# Mutating a nanobody against a bacterial general stress protein

The target is a general stress protein from Bacillaceae.

Target sequence: MNIQQLQSQKDFEQALETNEQFFLLKHSLTCPISSTAKQAYERFAETTRTPTYILHVQEARDLSQQIANSHDVKHESPQILQFKDHEVVWHTSHWNITPDSLERADDQS

Starting nanobody, numbered sequentially along the chain: QVQLQESGGGLVQPGGSLRLSCAASGSTSSIYGMGWYRQPPGKQREWVATISLAGTAYYADSVKGRFAISRDNAKNTVYLQMNDLKPEDTAVYYCNADSYDYDSWGQGTQVTVSS

Here is the predicted structure of the unmutated complex.
Amino acid sequence: MNIQQLQSQKDFEQALETNEQFFLLKHSLTCPISSTAKQAYERFAETTRTPTYILHVQEARDLSQQIANSHDVKHESPQILQFKDHEVVWHTSHWNITPDSLERADDQS
Amino acid sequence: QVQLQESGGGLVQPGGSLRLSCAASGSTSSIYGMGWYRQPPGKQREWVATISLAGTAYYADSVKGRFAISRDNAKNTVYLQMNDLKPEDTAVYYCNADSYDYDSWGQGTQVTVSS
């Protein structure tokens, strides 16, 4: 339903504690592809029961880097990560972020 | 790879102005946005301003109305005009450039606002 914004490591840790599963979009304010990816993610959020989160890379640069390092997933922008039981179980980036790819990842969980 | 070189830092009195520059060289065609971050003494690095290729500017609340980011595409250079400077603006200012798969950082330039 609503996409919730993460700004700090504390926000991210709370998302992990509150949810067994969630999606996170790394969104860049300036990346041309990020606008299209965000629209796809917003459409997905309207229909999924899985919690949906967003971070703005510019505002949350340290958090974005910490997530990449902690979970051994190369940072990209735009990028979707799917978390399950505190681990990244799926990720995709750039123009691969589509309603179809998000729905398939959601269904496999 | 992209190399970034900042310049324009210095010592200024409260209420004064400085203009920072950041010149990008190397693989600049992959850059889709550039911006400025700062690290105040004893604090974590924080975002200041960002500008897109199209010229759309975004600012942190703490600098809105006092700072203006701009770009010169022909020179691959971005500028940060800092007006009405306050002691809390004292920091090392870092230029940043974003590409789809990585980001690049300058070495930083010191801005000190002190009477």

All structures and binding effects here are computed predictions that would need testing at the bench.

## Round 1: S52Y+D101N

S52Y+D101N gives a large predicted loss against the starting nanobody, our first template. The small S52 in CDR2 rests against target T30, while D101 in CDR3 sits uncomfortably near another acid, target E76. Asparagine should ease that repulsion, but tyrosine may be too big for the space beside T30. The variant has no reliable docked position, so this is only a guess.

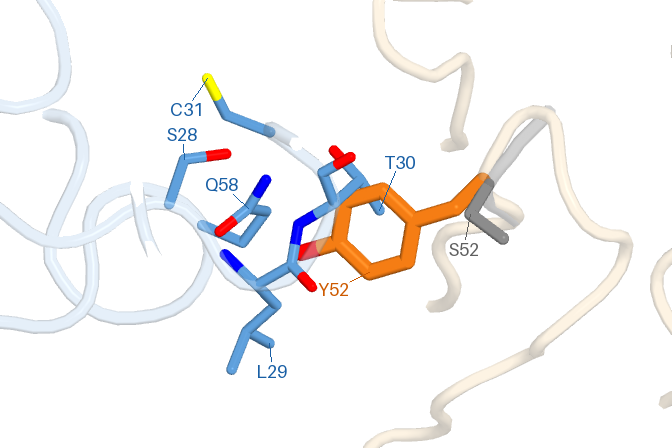
S52Y, overlaid on the template's pose near target L29, T30 and Q58, with the old side chain gray, the new one orange and target residues blue. In every panel, a dashed line is a polar contact in that particular model; a bond that most other predictions lack is treated as absent in the text.

## Round 2: Y58R+D98E

Y58R+D98E is predicted to bind more weakly than the template. In CDR2, Y58 lies against target L29 and hydrogen-bonds to its backbone, whereas arginine only grazes it. In CDR3, the longer E98 keeps the salt bridge to target R61 and hydrogen bond to Q58, and also reaches T30. Losing the aromatic cover on L29 may outweigh that extra reach.

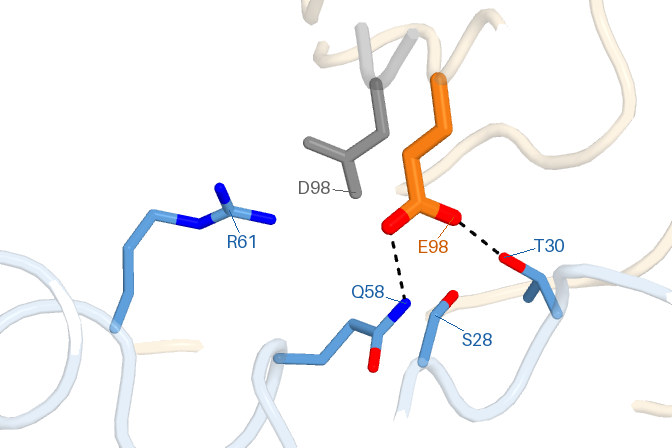
D98E beside target S28, T30, Q58 and R61.

## Round 3: Y32F

Y32F scores above the template and takes its place. This CDR1 ring still covers target T30, C31 and P32, but trades S28 for S77, and the nanobody's Y100 now meets P32 too. Hydrogen bonds from nanobody Y58, N96 and D98 drop out. Only a hydroxyl has been removed, which suggests that this partly nonpolar loop prefers a plain hydrophobic ring.

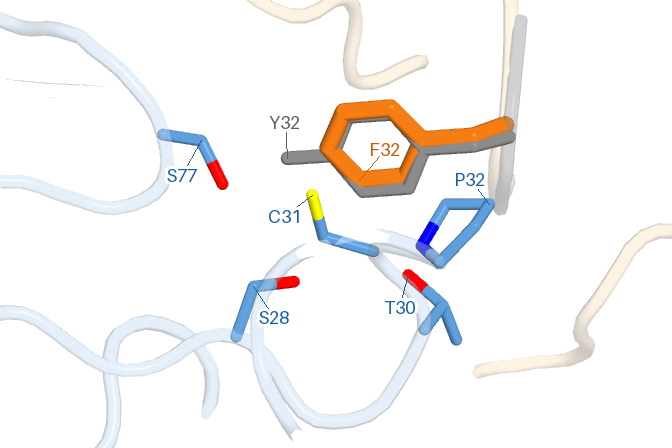
Y32F with target S28, T30, C31, P32 and S77.

## Round 4: N96D+Y100F

With N96D+Y100F, both in CDR3, the result is a predicted loss. D96 turns a marginal contact with target R61 into a salt bridge. F100 keeps the tyrosine's contacts with target C31, P32, I33 and H94, including backbone hydrogen bonds to S77 and H94. The contacts don't explain the drop, though a further acid may crowd nanobody D98 and D103, which already pair with R61.

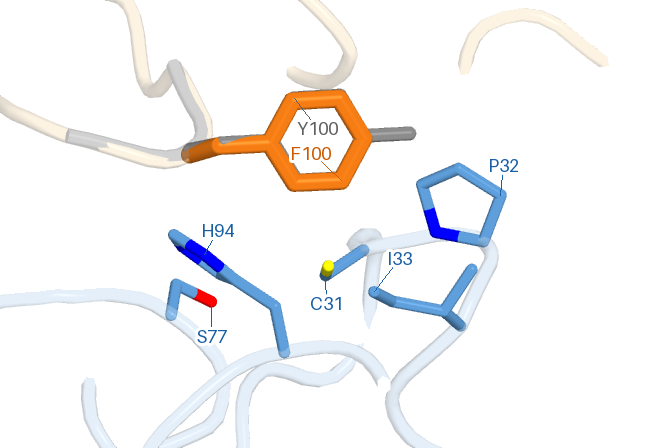
Y100F among target C31, P32, I33, S77 and H94.

## Round 5: F32K

F32K is predicted to destabilize the complex severely. Lysine hydrogen-bonds to target S77 but gives up the ring's packing against T30, C31 and P32. The nanobody's Y100 also loses hold of target C31, P32 and I33. A flexible, charged chain seems a poor substitute here, perhaps because the rings at 32 and 100 support each other.

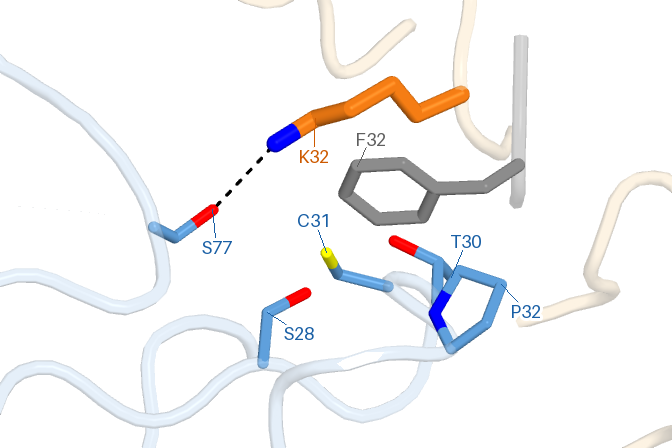
F32K near target T30, C31, P32 and S77.

## Round 6: Y58N+Y102E

Y58N+Y102E scores far below the template. Asparagine still touches target L29, though it has much less nonpolar surface to offer. In CDR3, Y102 only brushes target H75, and glutamate finds no lasting partner. Elsewhere, the salt bridge from framework R45 to target D62 disappears. Either the smaller side chain or the added charge could be responsible.

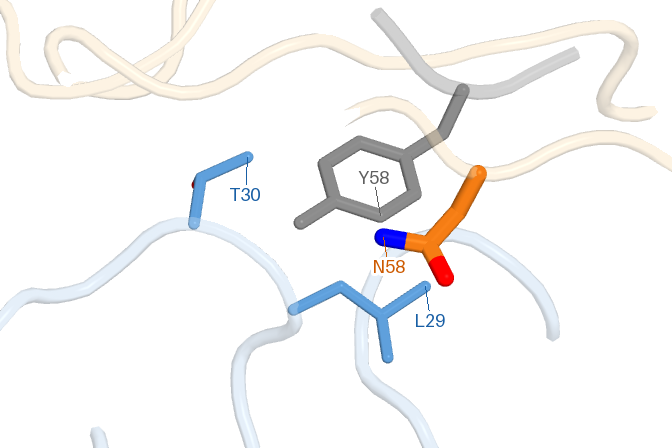
Y58N next to target L29 and T30.

## Round 7: G33H+T50Y

For G33H+T50Y, the predicted loss is large. G33 in CDR1 sits at the edge of contact with target T30, and T50 in CDR2 nestles against T30 and Q58. The variant yields no trustworthy binding arrangement. Plausibly, bulky rings at these close quarters leave the target's loop no room.

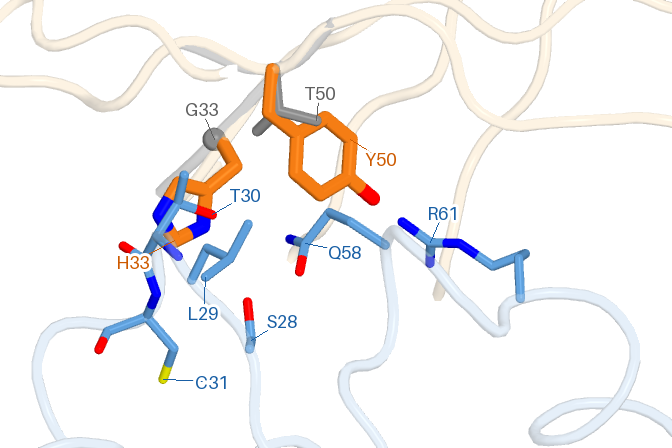
G33H+T50Y, overlaid on the template's pose near target L29, T30, Q58 and R61.

## Round 8: F32L

F32L is predicted to bind more weakly. Leucine holds on to target T30 and C31 but misses P32 and S77. The nanobody's Y100 also loses its contact with target P32 and its backbone bond to S77. Hydrophobicity alone appears insufficient: a broad, flat ring spans this loop better than a shorter, branched chain.

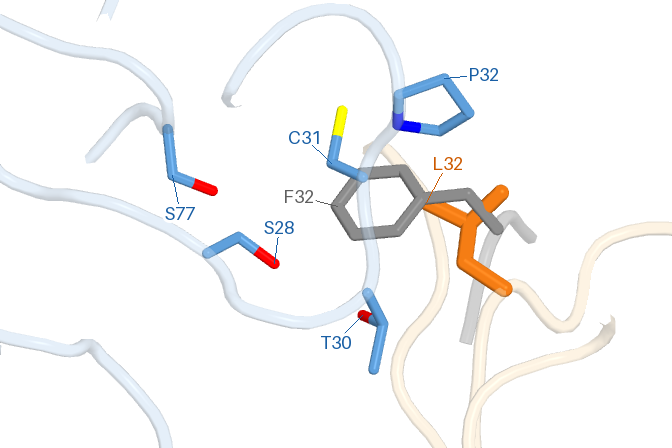
F32L with target T30, C31, P32 and S77.

## Round 9: Y58W

Y58W scores below the template. Tryptophan stays against target L29 and extends to T30, and nanobody N96 and D98 regain hydrogen bonds. However, framework W47 loses its own contact with L29. The larger ring may disturb the way nanobody positions 47 and 58 share that leucine.

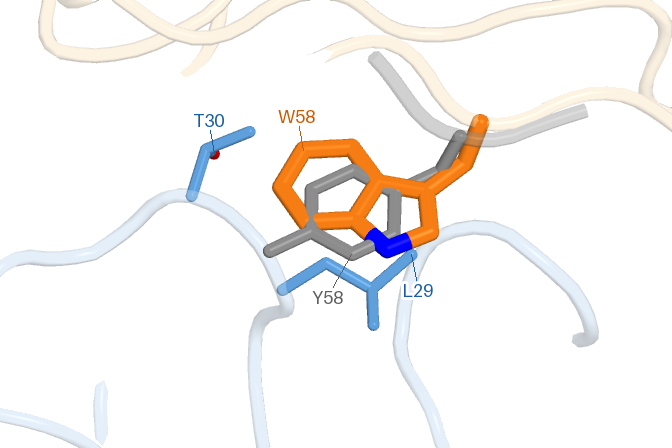
Y58W beside target L29 and T30.

## Round 10: T50S+D101W

T50S+D101W brings a predicted gain and becomes the template. Serine eases away from target T30 and Q58. At 101, an acid that hydrogen-bonded to target H94 but faced E76 gives way to a ring that lies against both, with a backbone hydrogen bond to K74. Nanobody Y58 also recovers its bond to the backbone of target L29. Replacing repulsion with packing is an appealing explanation, but the serine may contribute too.

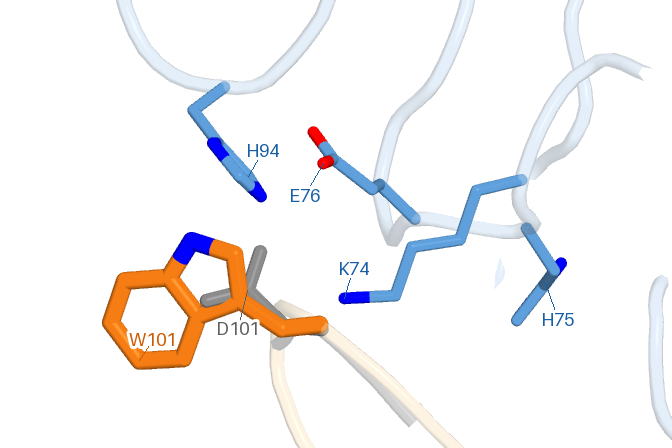
D101W with target K74, H75, E76 and H94.

## Round 11: N96P+W101V

N96P+W101V is predicted to bind much more weakly. Proline makes closer contact with target R61 than asparagine did, but valine only skims K74, H75 and H94, losing the tryptophan's packing and backbone bond. The whole nanobody shifts on the target. Valine may be too small for this surface, and proline may distort the base of CDR3.

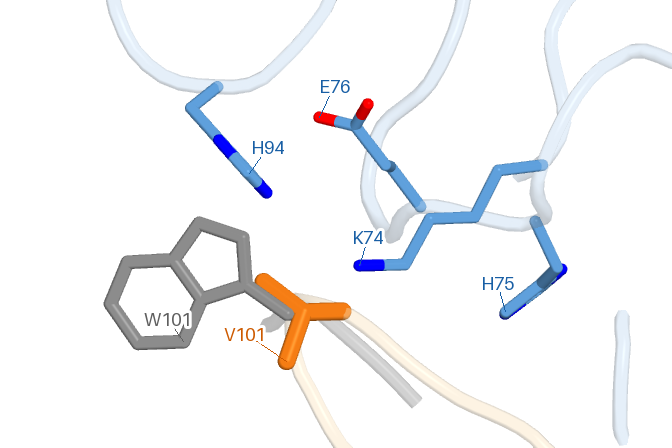
W101V near target K74, H75, E76 and H94.

## Round 12: D98T

D98T alone produces a large predicted loss. The salt bridge to target R61 vanishes, and neutral threonine makes no stable contact in its place. Nanobody F32 also slips from target S28 and S77, and R45 loses its pairing with target D62. The acid at 98 therefore seems to anchor more than its immediate surroundings.

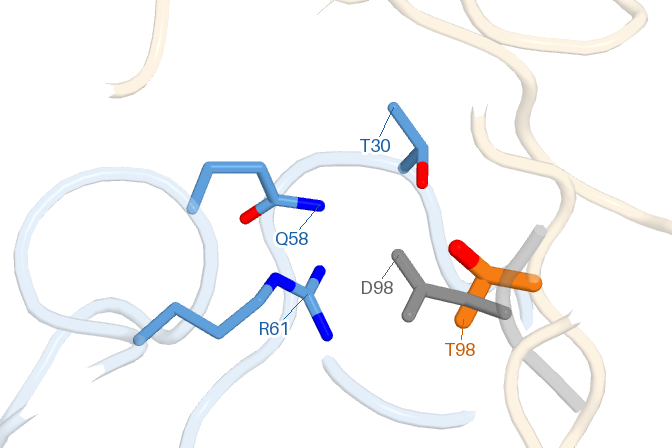
D98T near target T30, Q58 and R61.

## Round 13: Y58D+Y100I

Y58D+Y100I lands far below the template, with no dependable model of the complex. It removes the tyrosine covering target L29 and T30 along with the one spanning C31, P32, I33 and H94. A short acid is a poor chemical match for leucine, and isoleucine lacks a ring's breadth, but their effects can't be separated.

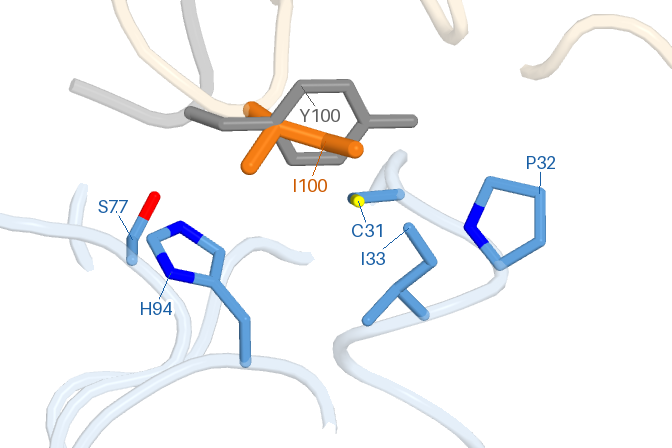
Y100I with target C31, P32, I33, S77 and H94.

## Round 14: Y58R+N96W

Y58R+N96W is predicted to be strongly destabilizing. Arginine again replaces the ring over target L29, and tryptophan adds bulk where N96 only just meets target R61. No convincing docked arrangement emerges. Crowding among the nanobody residues around R61 is one possibility, on top of any cost at L29.

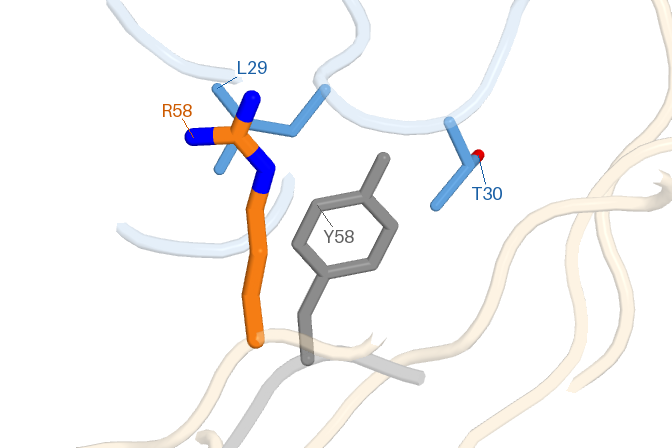
Y58R beside target L29 and T30.

## Round 15: D98E+W101D

The pair D98E+W101D gives a predicted loss. E98 keeps the salt bridge to target R61 and adds hydrogen bonds to S28, T30 and Q58. D101 hydrogen-bonds to target H94, but surrenders the tryptophan's packing and puts a negative charge back beside E76. That exchange may cost more than the new bonds repay, although glutamate's own effect remains unknown.

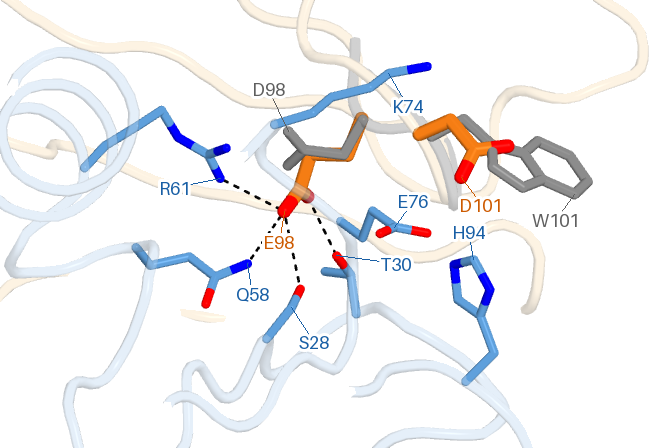
D98E+W101D with target S28, T30, Q58, R61, E76 and H94.

## Round 16: F32Y+W101D

F32Y+W101D, which restores two starting residues, scores below the template. Y32 gains a hydrogen bond to target S28 but loses S77, and nanobody Y100 lets go of target P32. D101 again faces the like charge of target E76. The result fits round 3's preference for phenylalanine and suggests that serine at 50 cannot make up for these reversals.

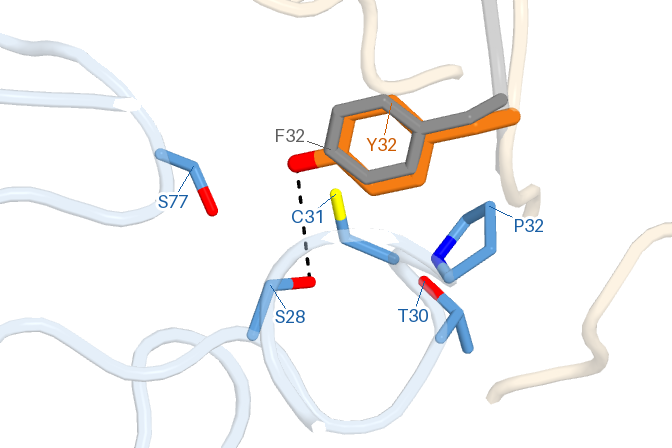
F32Y with target S28, T30, C31, P32 and S77.

## Round 17: Y102F+D103E

Y102F+D103E is predicted to bind more tightly, and both mutations join the template. F102, like the tyrosine, makes only glancing contact with target H75. E103 preserves the salt bridge to target R61 and, being one carbon longer, also touches and hydrogen-bonds to Q65 on the same helix. That reach is the most visible explanation, though neither mutation is tested alone.

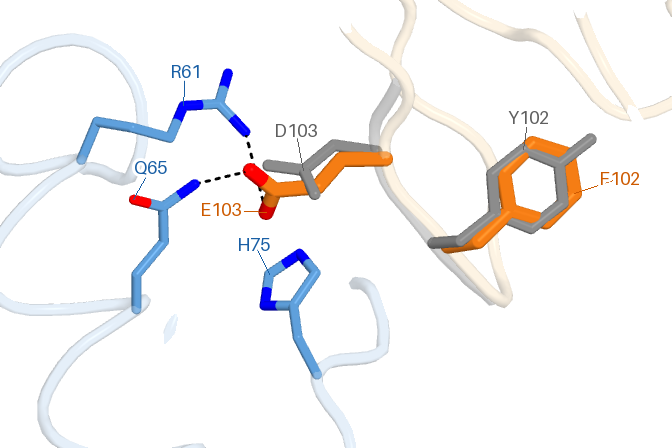
Y102F+D103E near target R61, Q65 and H75.

## Round 18: Y100I+E103D

Y100I+E103D leads to a steep predicted loss. I100 retains the backbone hydrogen bonds to target S77 and H94 but none of the ring's packing against C31, P32, I33 and H94. D103 still pairs with target R61 but falls short of Q65. Backbone bonds and a salt bridge apparently cannot compensate for the side-chain contacts lost.

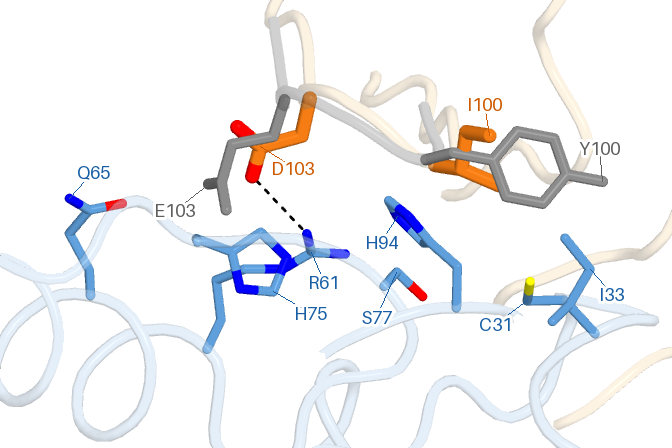
Y100I+E103D with target C31, I33, R61, Q65, S77 and H94.

## Round 19: F32Y+Y100H

F32Y+Y100H scores far below the template. Y32 hydrogen-bonds to target S28 and S77 but leaves P32. The smaller, more polar H100 stays against target I33 and H94 and adds a hydrogen bond to the S77 backbone, yet loses C31 and P32. Nanobody W101 also drops its backbone bond to target K74. With neither ring covering the target's proline, the new polar contacts look like a poor trade.

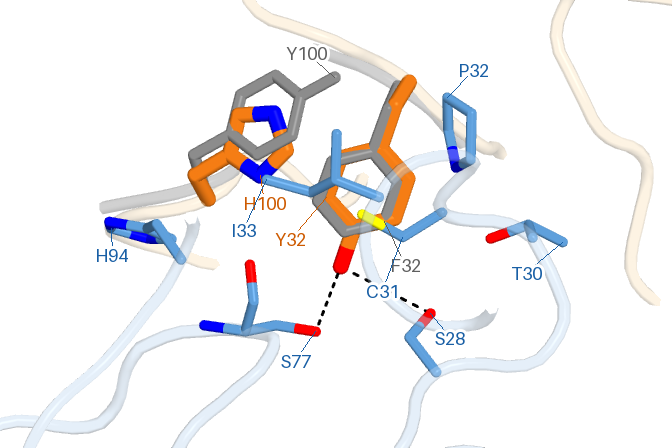
F32Y+Y100H around target S28, T30, C31, P32, I33, S77 and H94.

## What this target wants from a binder

The best design is the template from round 17. It carries Y32F+T50S+D101W+Y102F+D103E and shows a large predicted gain over the start, with a confidently modelled interface.

Final nanobody: QVQLQESGGGLVQPGGSLRLSCAASGSTSSIFGMGWYRQPPGKQREWVASISLAGTAYYADSVKGRFAISRDNAKNTVYLQMNDLKPEDTAVYYCNADSYWFESWGQGTQVTVSS

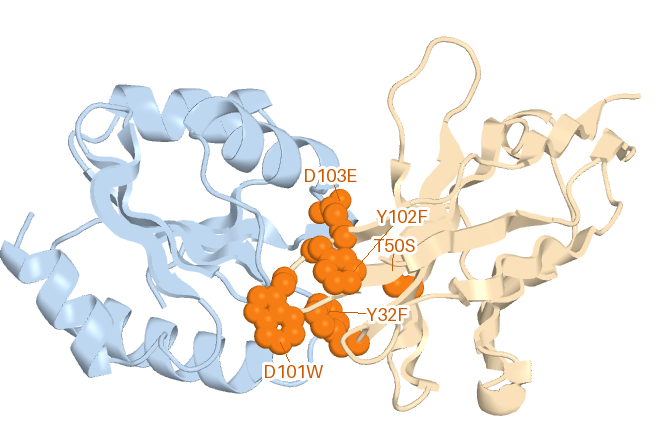
The final complex, with the target pale blue, the nanobody pale orange and side chains that differ from the start as orange spheres.

The predictions favor aromatic cover over the target's L29 to I33 stretch. Nanobody F32 spans target T30, C31 and P32, and outscores tyrosine, leucine and lysine in single swaps. Nanobody Y100 covers target C31, P32, I33 and H94, while Y58 and W47 share target L29. Nanobody W101 adds a large, neutral ring against target H94, though its evidence comes from paired mutations.

At the target's helix, the predictions favor matched charges. Target R61 pairs with nanobody D98 and E103, the latter long enough to reach Q65. The framework helps too: Y37 and W105 flank target R61, and R45 pairs with target D62.

The modelled results argue against removing the acid at nanobody position 98 or replacing the tyrosine at 58. More tentatively, since these mutations come in pairs, they discourage bulk at 33, 50 and 52 near target T30, changes to N96 or Y100, and an acid at 101 facing target E76. Extra hydrogen bonds repeatedly fail to rescue variants that give up aromatic packing.